# Mutating a helical minibinder against the exodeoxyribonuclease 7 small subunit

Target, exodeoxyribonuclease 7 small subunit: MGKTKEDISFEEAMKQLEEMVDSLESGALGLEESLEAFEKGMSLVRVCQKKLEDAETKIAQLIETKEGRLVTESFRIGDES

Starting binder, 83 residues: MSAEEKLEKEIKVFRPVLSMALSFQEELRKYRRRGASPGEISPLLRPAVIVLKIAIRILKVIQRLITLIIEEEEEEEEEEEEE

The two are predicted to dock like this:
């Protein structure tokens, strides 16, 4: 049974969020259940936010590596040496 | 507009939406602490759920853009070895 936040992927968190919103919109939940579902949804959004921050860091590193290649590639295109 | 520019725009939109959702969360908690009735809480909860749904849609777009950017960068690096 997954019990750590590292066991939940961004896609799994998004799936749980969508299910939670569907439940909230269905009208099938009582008020207390709806408040708990909303609180859980906010927690999942924060998990997704953290994963996006990690992904942004990876993209910045990938772009930095490509900038090194792009600068070298620009020299290669312009000077071919 | 490039995928990187689109990503930046979506993140800019996500932040105020998240801030709004957090504000609804705080207001709901305040109403609950006051012992507000279900009739007082439900009208606040409905728009809170709408904002949460908007946040989720933006997160999906952001995820797709990140995936595309990473795949494009990795493909370019692997294909450009030498002349």
């Amino acid at each position: 049974m997954g019990k750590t936040k590292e066991d939940i992927s961004f896609e799994e968190a998004m799936k749980q969020l969508e299910e939670m919103v569907d439940s909230l919109e269905s009208g099938a939940l009582g008020l207390e259940e709806s408040l708990e579902a909303f609180e859980k949804g906010m927690s999942l959004v924060r998990v997704c936010q953290k994963k996006l921050e990690d992904a942004e860091t990876k993209i910045a590193q990938l772009i930095e590596t490509k900038e090194g290649r792009l600068v070298t590639e620009s020299f290669r295109i312009g000077d071919e040496s | 507009m490039s995928a990187e520019e689109k990503l930046e725009k979506e993140i800019k939109v996500f932040r105020p939406v998240l801030s709004m959702a957090l504000s609804f969360q705080e207001e709901l908690r305040k109403y609950r602490r006051r012992g507000a009735s279900p009739g007082e809480i439900s009208p606040l909860l409905r728009p809170a759920v709408i904002v949460l749904k908007i946040a989720i849609r933006i997160l999906k777009v952001i995820q797709r853009l990140i995936t595309l950017i990473i795949e494009e960068e990795e493909e370019e690096e692997e294909e450009e070895e030498e002349e």

The site ran along the target's helices. At one end, the target's Leu31, Leu35, Phe38 and Met42 formed a nonpolar patch, bordered by Glu32 and Glu39, that met both helices of the binder. The binder's long second helix continued past the target's Val21, Leu17, Met14 and Leu52 to reach Ile59, Leu62 and Lys66.

All structures and binding changes here were predicted by a computational model, and none was observed experimentally. Each round made one mutation in the template, meaning the best design up to that point.

## Round 1: aspartate in place of Glu73

The binder's Glu73, on the second helix, lay against the target's Leu62 and Lys66 and formed a salt bridge with the lysine. Relative to the template, aspartate seemed to leave predicted complex formation unaffected.

The shorter side chain only grazed Leu62, and both Asp73 and the binder's Glu76 were left without a bridge to Lys66. These ion pairs were probably worth little, as is common where water competes for the charges. The template stayed as it was.

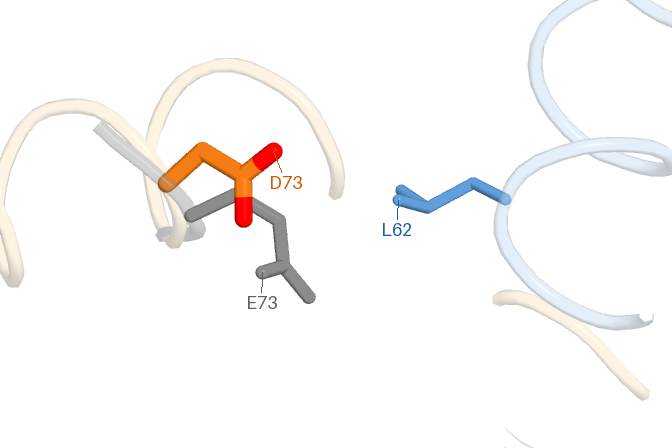
Aspartate in place of Glu73 near the target's Leu62, with the old binder laid onto the new pose (old side chain gray, new one orange, target residues blue). These views use one predicted model apiece and draw its polar contacts as dashes; the text follows the consensus of the predictions, so the two can differ.

## Round 2: valine in place of Leu45

Leu45, in the binder's second helix, rested on the target's Ser34, Leu35 and Phe38. The valine variant came out level with the template in predicted affinity.

Valine just brushed the target's Leu31, Ser34 and Leu35. Elsewhere, the binder's Gln63 took over from its Leu59 in touching the target's Leu52, and the binder's Phe14 met the target's Ile77. Either these shifts compensated or the leucine had contributed little. Valine was not kept.

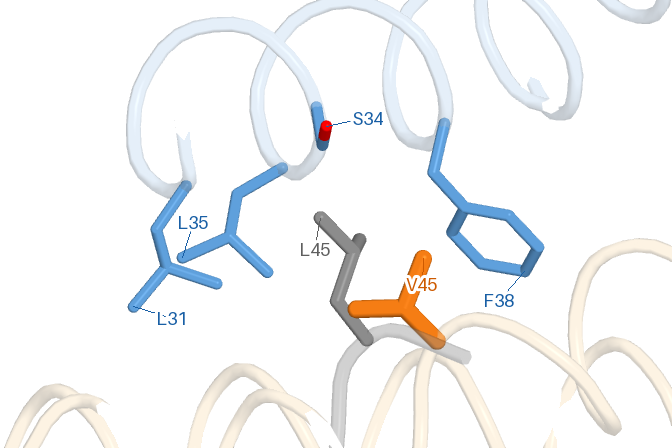
Valine in place of Leu45, with the target's Leu31, Ser34, Leu35 and Phe38.

## Round 3: valine in place of Arg29

On the first helix, the binder's Arg29 formed a salt bridge with the target's Glu39. By prediction, valine here was likely a wash.

Val29 hardly reached Glu39, and the binder's Gln25 lost its hydrogen bond to that glutamate too. The polar links to Glu39 therefore appeared dispensable, and the template was unchanged.

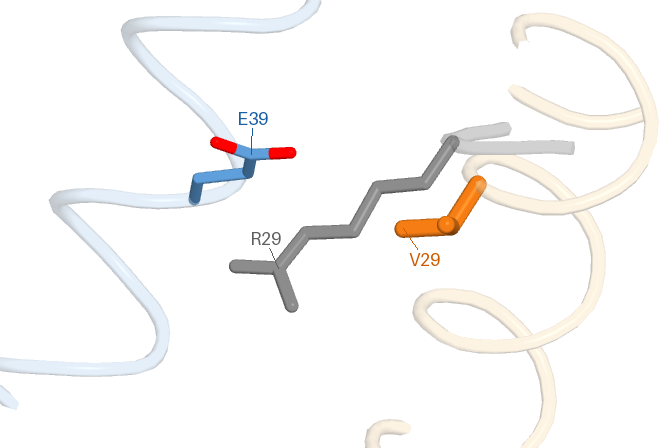
Valine in place of Arg29, beside the target's Glu39.

## Round 4: proline in place of Glu77

Glu77, in the acidic end of the binder's second helix, made only glancing contact with the target's Leu62 and Lys66. The proline variant was predicted to bind as well as the template.

Pro77 had no lasting contact with the target, and the bridge from the binder's Glu76 to Lys66 disappeared. Proline disrupts helices, but so near the terminus there may have been little to spoil. It was not carried forward.

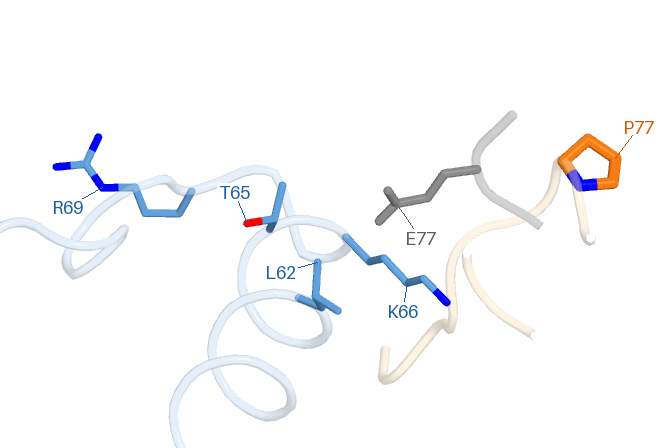
Proline in place of Glu77, with the target's Leu62, Thr65, Lys66 and Arg69.

## Round 5: valine in place of Ile69

The binder's Ile69, also on the second helix, leaned on the target's Ile59. With valine, the computed verdict on binding was no change.

Valine is one carbon smaller but has the same branched, nonpolar character, and it still reached Ile59. That was presumably all this contact required. The template retained isoleucine.

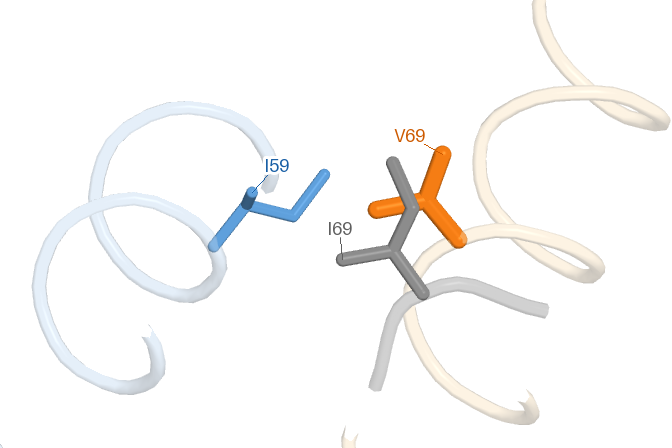
Valine in place of Ile69, next to the target's Ile59.

## Round 6: phenylalanine in place of Gln25

From the first helix, the binder's Gln25 sat against the target's Phe38, Glu39 and Met42 and hydrogen-bonded to Glu39. According to the model, phenylalanine likely diminished binding.

The ring touched Phe38 and Glu39 but gave up Met42 and the hydrogen bond. The binder also lost the bridge from Arg29 to Glu39, along with contacts from its Leu45 and Leu52 to the target's Ser34 and Gly41, respectively.

Since round 3 had shed the polar links to Glu39 without a predicted cost, their loss was probably not the whole explanation. More plausibly, a bulky, rigid ring fitted poorly beside the carboxylate and disturbed the surrounding packing. Gln25 stayed.

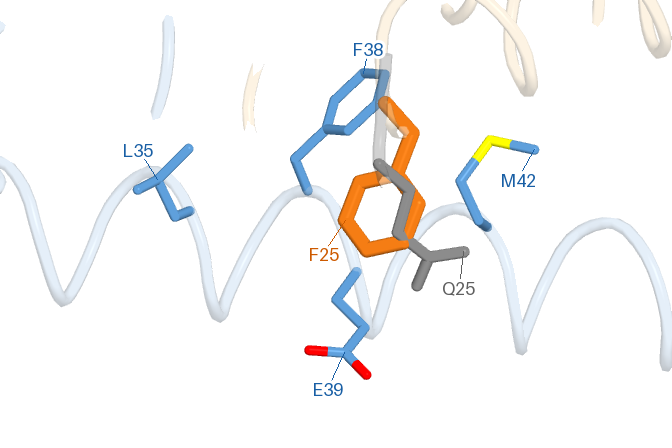
Phenylalanine in place of Gln25, with the target's Leu35, Phe38, Glu39 and Met42.

## Round 7: lysine in place of Ile70

Ile70, on the binder's second helix, nestled among the target's Lys58, Ile59 and Leu62. Compared with the template, lysine seemed neither to favor nor to disfavor the modelled complex.

Lys70 made no persistent contact, and the binder's Ile66 and Ile69 lost some packing as well. Meanwhile the first helix engaged, with the binder's Glu4 pairing with the target's Lys66 and its Leu7 touching the target's Ile59. This rearrangement may have offset the losses, so the result did not show that Ile70 was idle. Lysine was not adopted.

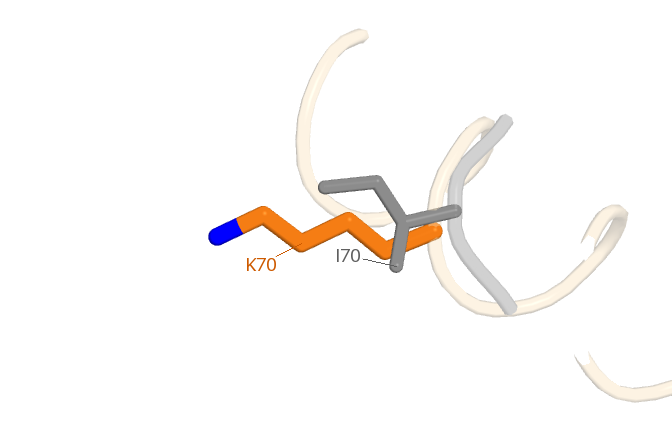
Lysine in place of Ile70, with the old binder laid onto the new pose and no target residue near enough to draw.

## Round 8: glycine in place of Glu80

Glu80, close to the binder's C terminus, had no stable contact with the target. The glycine variant matched the template in predicted affinity.

Glycine made no contact either. Extra flexibility and one charge fewer apparently mattered little in an unengaged tail, and the template stood.

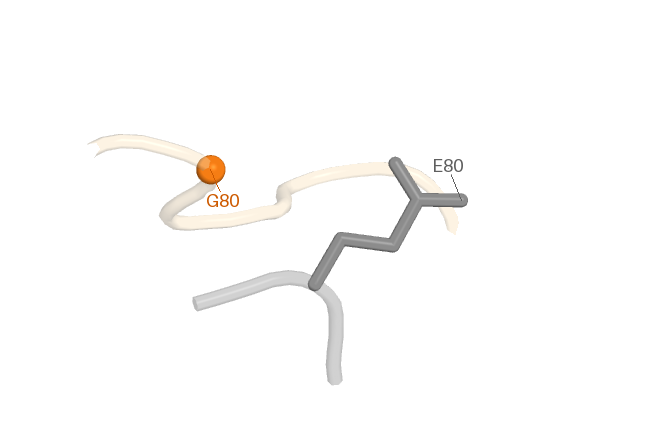
Glycine in place of Glu80, with the old binder laid onto the new pose and no target residue within drawing range.

## Round 9: proline in place of Leu45

The template still had Leu45 against the target's Ser34, Leu35 and Phe38. In the prediction, proline was likely neither an improvement nor a setback.

Pro45 made no consistent contact, and the binder's Pro38 and Ile41 came away from the target's Leu31 and Leu35. The binder's Phe24 picked up the target's Phe38, while its Ile11 and Leu18 met the target's Phe75 and Ile77. As with valine, contacts were redistributed, although they did not fully explain why a helix breaker was tolerated. Leucine remained.

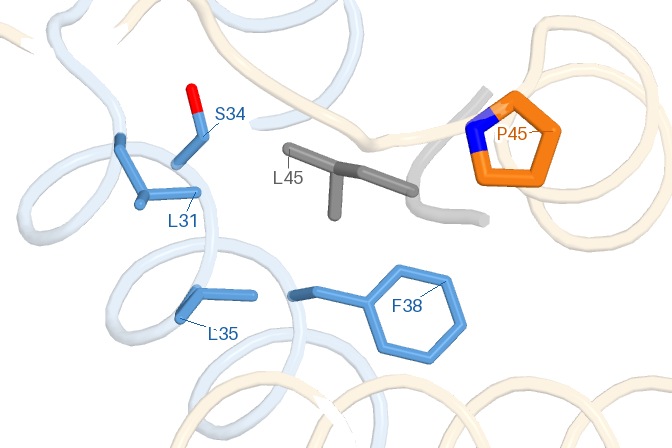
Proline in place of Leu45, with the target's Leu31, Ser34, Leu35 and Phe38.

## Round 10: glutamine in place of Glu76

Late in the second helix, the binder's Glu76 formed a salt bridge with the target's Lys66. The glutamine variant was modelled as being just as good a binder as the template.

The neutral amide only skimmed Lys66, and the binder's Glu77 now lay against that lysine. With so many glutamates nearby, no single charge seemed essential, in line with rounds 1 and 4. The mutation was dropped.

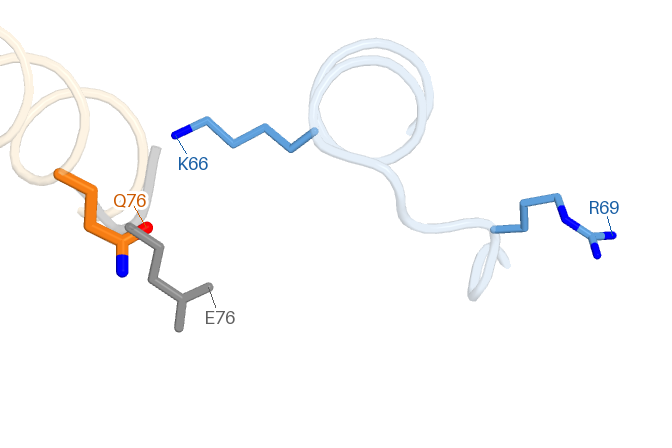
Glutamine in place of Glu76, near the target's Lys66 and Arg69.

## Round 11: glutamine in place of Lys53

Midway along the second helix, the binder's Lys53 stretched across the target's Val21 and Glu25, forming a salt bridge with the latter. With glutamine, predicted binding held steady.

Gln53 kept Val21 but let go of Glu25, and the distant bridge from the binder's Glu73 to the target's Lys66 was also lost. The charge at position 53 thus looked optional. The template kept lysine.

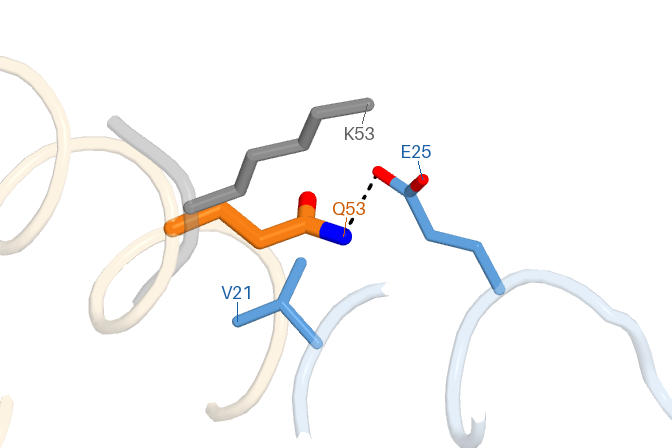
Glutamine in place of Lys53, with the target's Val21 and Glu25.

## Round 12: methionine in place of Lys53

This round again replaced the binder's Lys53, which touched the target's Val21 and paired with its Glu25. From what the model said, methionine likely had no effect on binding.

Met53 lay along both residues without a salt bridge. Lysine, glutamine and methionine all reached Val21, suggesting that the carbon chain mattered more than the group at its tip. Methionine was not taken forward.

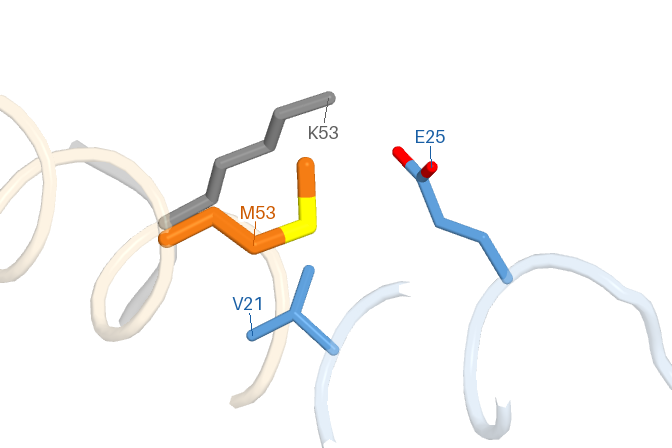
Methionine in place of Lys53, with the target's Val21 and Glu25.

## Round 13: histidine in place of Arg32

Arg32, toward the end of the binder's first helix, touched the target's Leu35. Relative to the template, histidine seemed to favor complex formation in the model.

His32 kept Leu35 and also settled against the target's Glu32, forming a hydrogen bond with it. A compact ring that offers both a flat face and a hydrogen bond donor plausibly suited this boundary between nonpolar and acidic surface better than a long, flexible arginine.

The predicted gain came even though the binder's Leu45 left the target's Ser34 and Phe38, and its Ile11 left the target's Glu56. The His32 variant became the template.

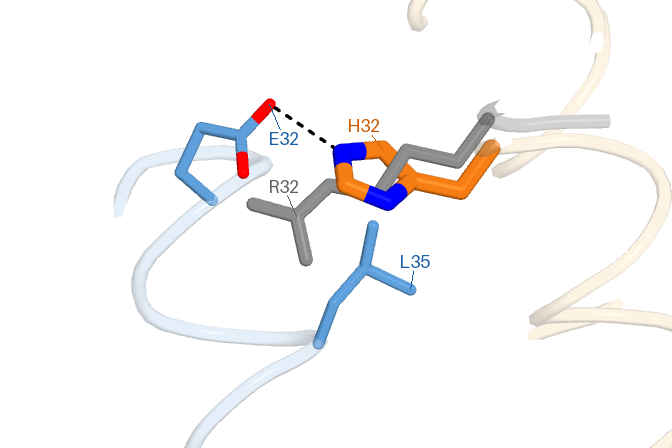
Histidine in place of Arg32, with the target's Glu32 and Leu35.

## Round 14: glutamine in place of Ile66

In this template, Ile66 on the binder's second helix contacted the target's Leu52, Ala55 and Ile59. The glutamine variant showed a gain in predicted affinity.

Gln66 preserved that packing and added a hydrogen bond to the backbone of the target's Leu52, which the binder's Leu59 also touched again. Burying a polar group is usually costly unless it finds a partner. Here the amide had one, while the methylenes probably did much of isoleucine's job. Gln66 joined His32 in the template.

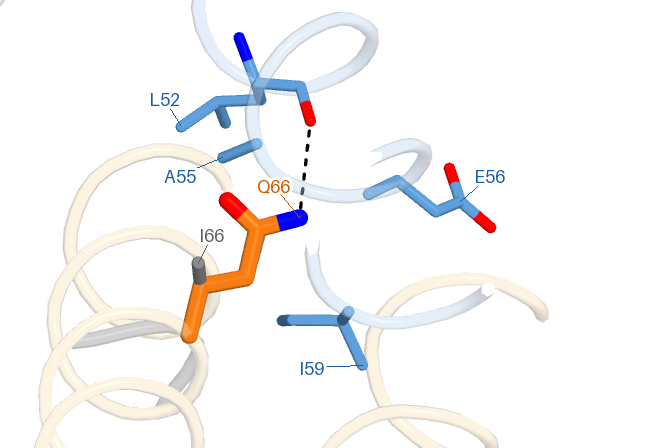
Glutamine in place of Ile66, with the target's Leu52, Ala55, Glu56 and Ile59.

## Round 15: alanine in place of Lys6

Lys6, near the start of the binder's first helix, had no regular contact with the target. Alanine was computed to be a likely wash.

Ala6 was equally uninvolved, as one would expect for a helix-friendly residue away from the interface. The template did not change.

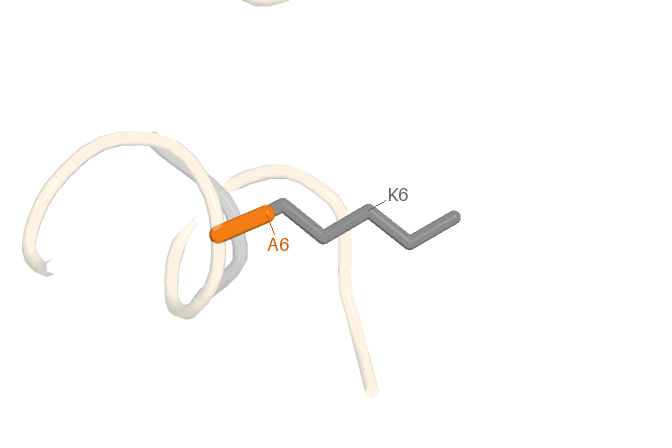
Alanine in place of Lys6, with no target residue close enough to appear.

## Round 16: isoleucine in place of Glu77

By now, Glu77 in the binder's acidic tail merely brushed the target's Leu62. The isoleucine variant was predicted to be a better binder than the template.

Ile77 packed against Leu62, and the binder's Glu74 did too. Further up the helix, the binder's Gln66 gained contact with the target's Glu56. Proline had removed the same charge on the earlier template without a predicted benefit, so the gain probably came from placing a nonpolar side chain on the leucine. Ile77 was kept.

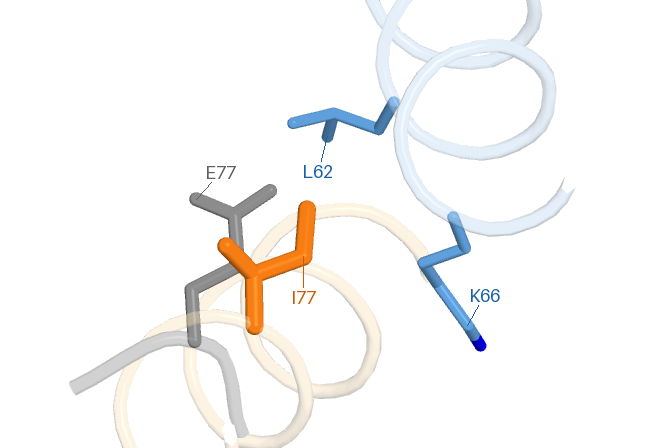
Isoleucine in place of Glu77, with the target's Leu62 and Lys66.

## The resulting design

Final binder: MSAEEKLEKEIKVFRPVLSMALSFQEELRKYHRRGASPGEISPLLRPAVIVLKIAIRILKVIQRLQTLIIEEEEEEIEEEEEE

The best design overall carried histidine in place of Arg32, glutamine in place of Ile66 and isoleucine in place of Glu77. Its predicted binding was far better than that of the starting design, and its interface was modelled with confidence. In that structure, the binder's Gln66 also hydrogen-bonded to the target's Glu56, and the binder's Glu74 and Glu80 paired with the target's Lys58 and Arg69, respectively.

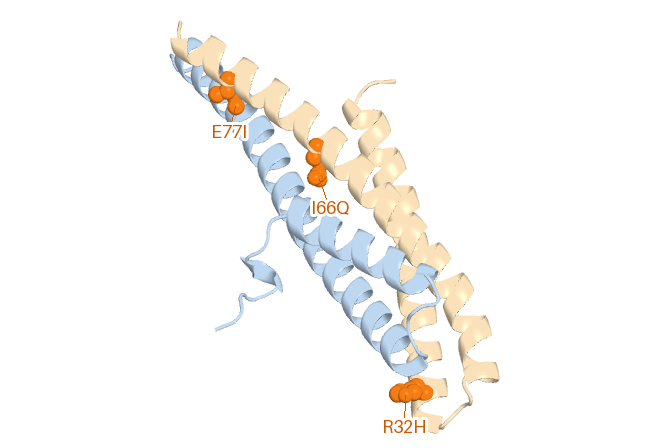
The whole final complex, with the target pale blue, the binder pale orange and the side chains that differ from the start as orange spheres.

## What this target wants from a binder

The predictions favored a long nonpolar contact surface. The binder's Leu22, Leu28, Ala48 and Leu52 covered the target's Leu35, Phe38 and Met42, while its Ile56, Leu59 and Ile62 covered the target's Met14, Leu17, Val45 and Leu52. None of these binder positions was mutated, so their importance was inferred from contacts alone.

The predicted gains came from side chains that kept or extended packing. Binder position 32 favored histidine, touching the target's Leu35 while hydrogen-bonding to its Glu32. Position 66 favored glutamine, which could both pack and bond to the backbone of the target's Leu52. Position 77 favored a nonpolar side chain able to reach the target's Leu62.

Individual salt bridges from binder positions 29, 53, 73 and 76 appeared expendable, and position 69 accepted either valine or isoleucine. Tolerance at positions 45 and 70 came with shifted contacts and deserved more caution. The change the predictions argued against was a bulky aromatic ring at binder position 25, where glutamine better suited the spot between the target's Phe38, Glu39 and Met42.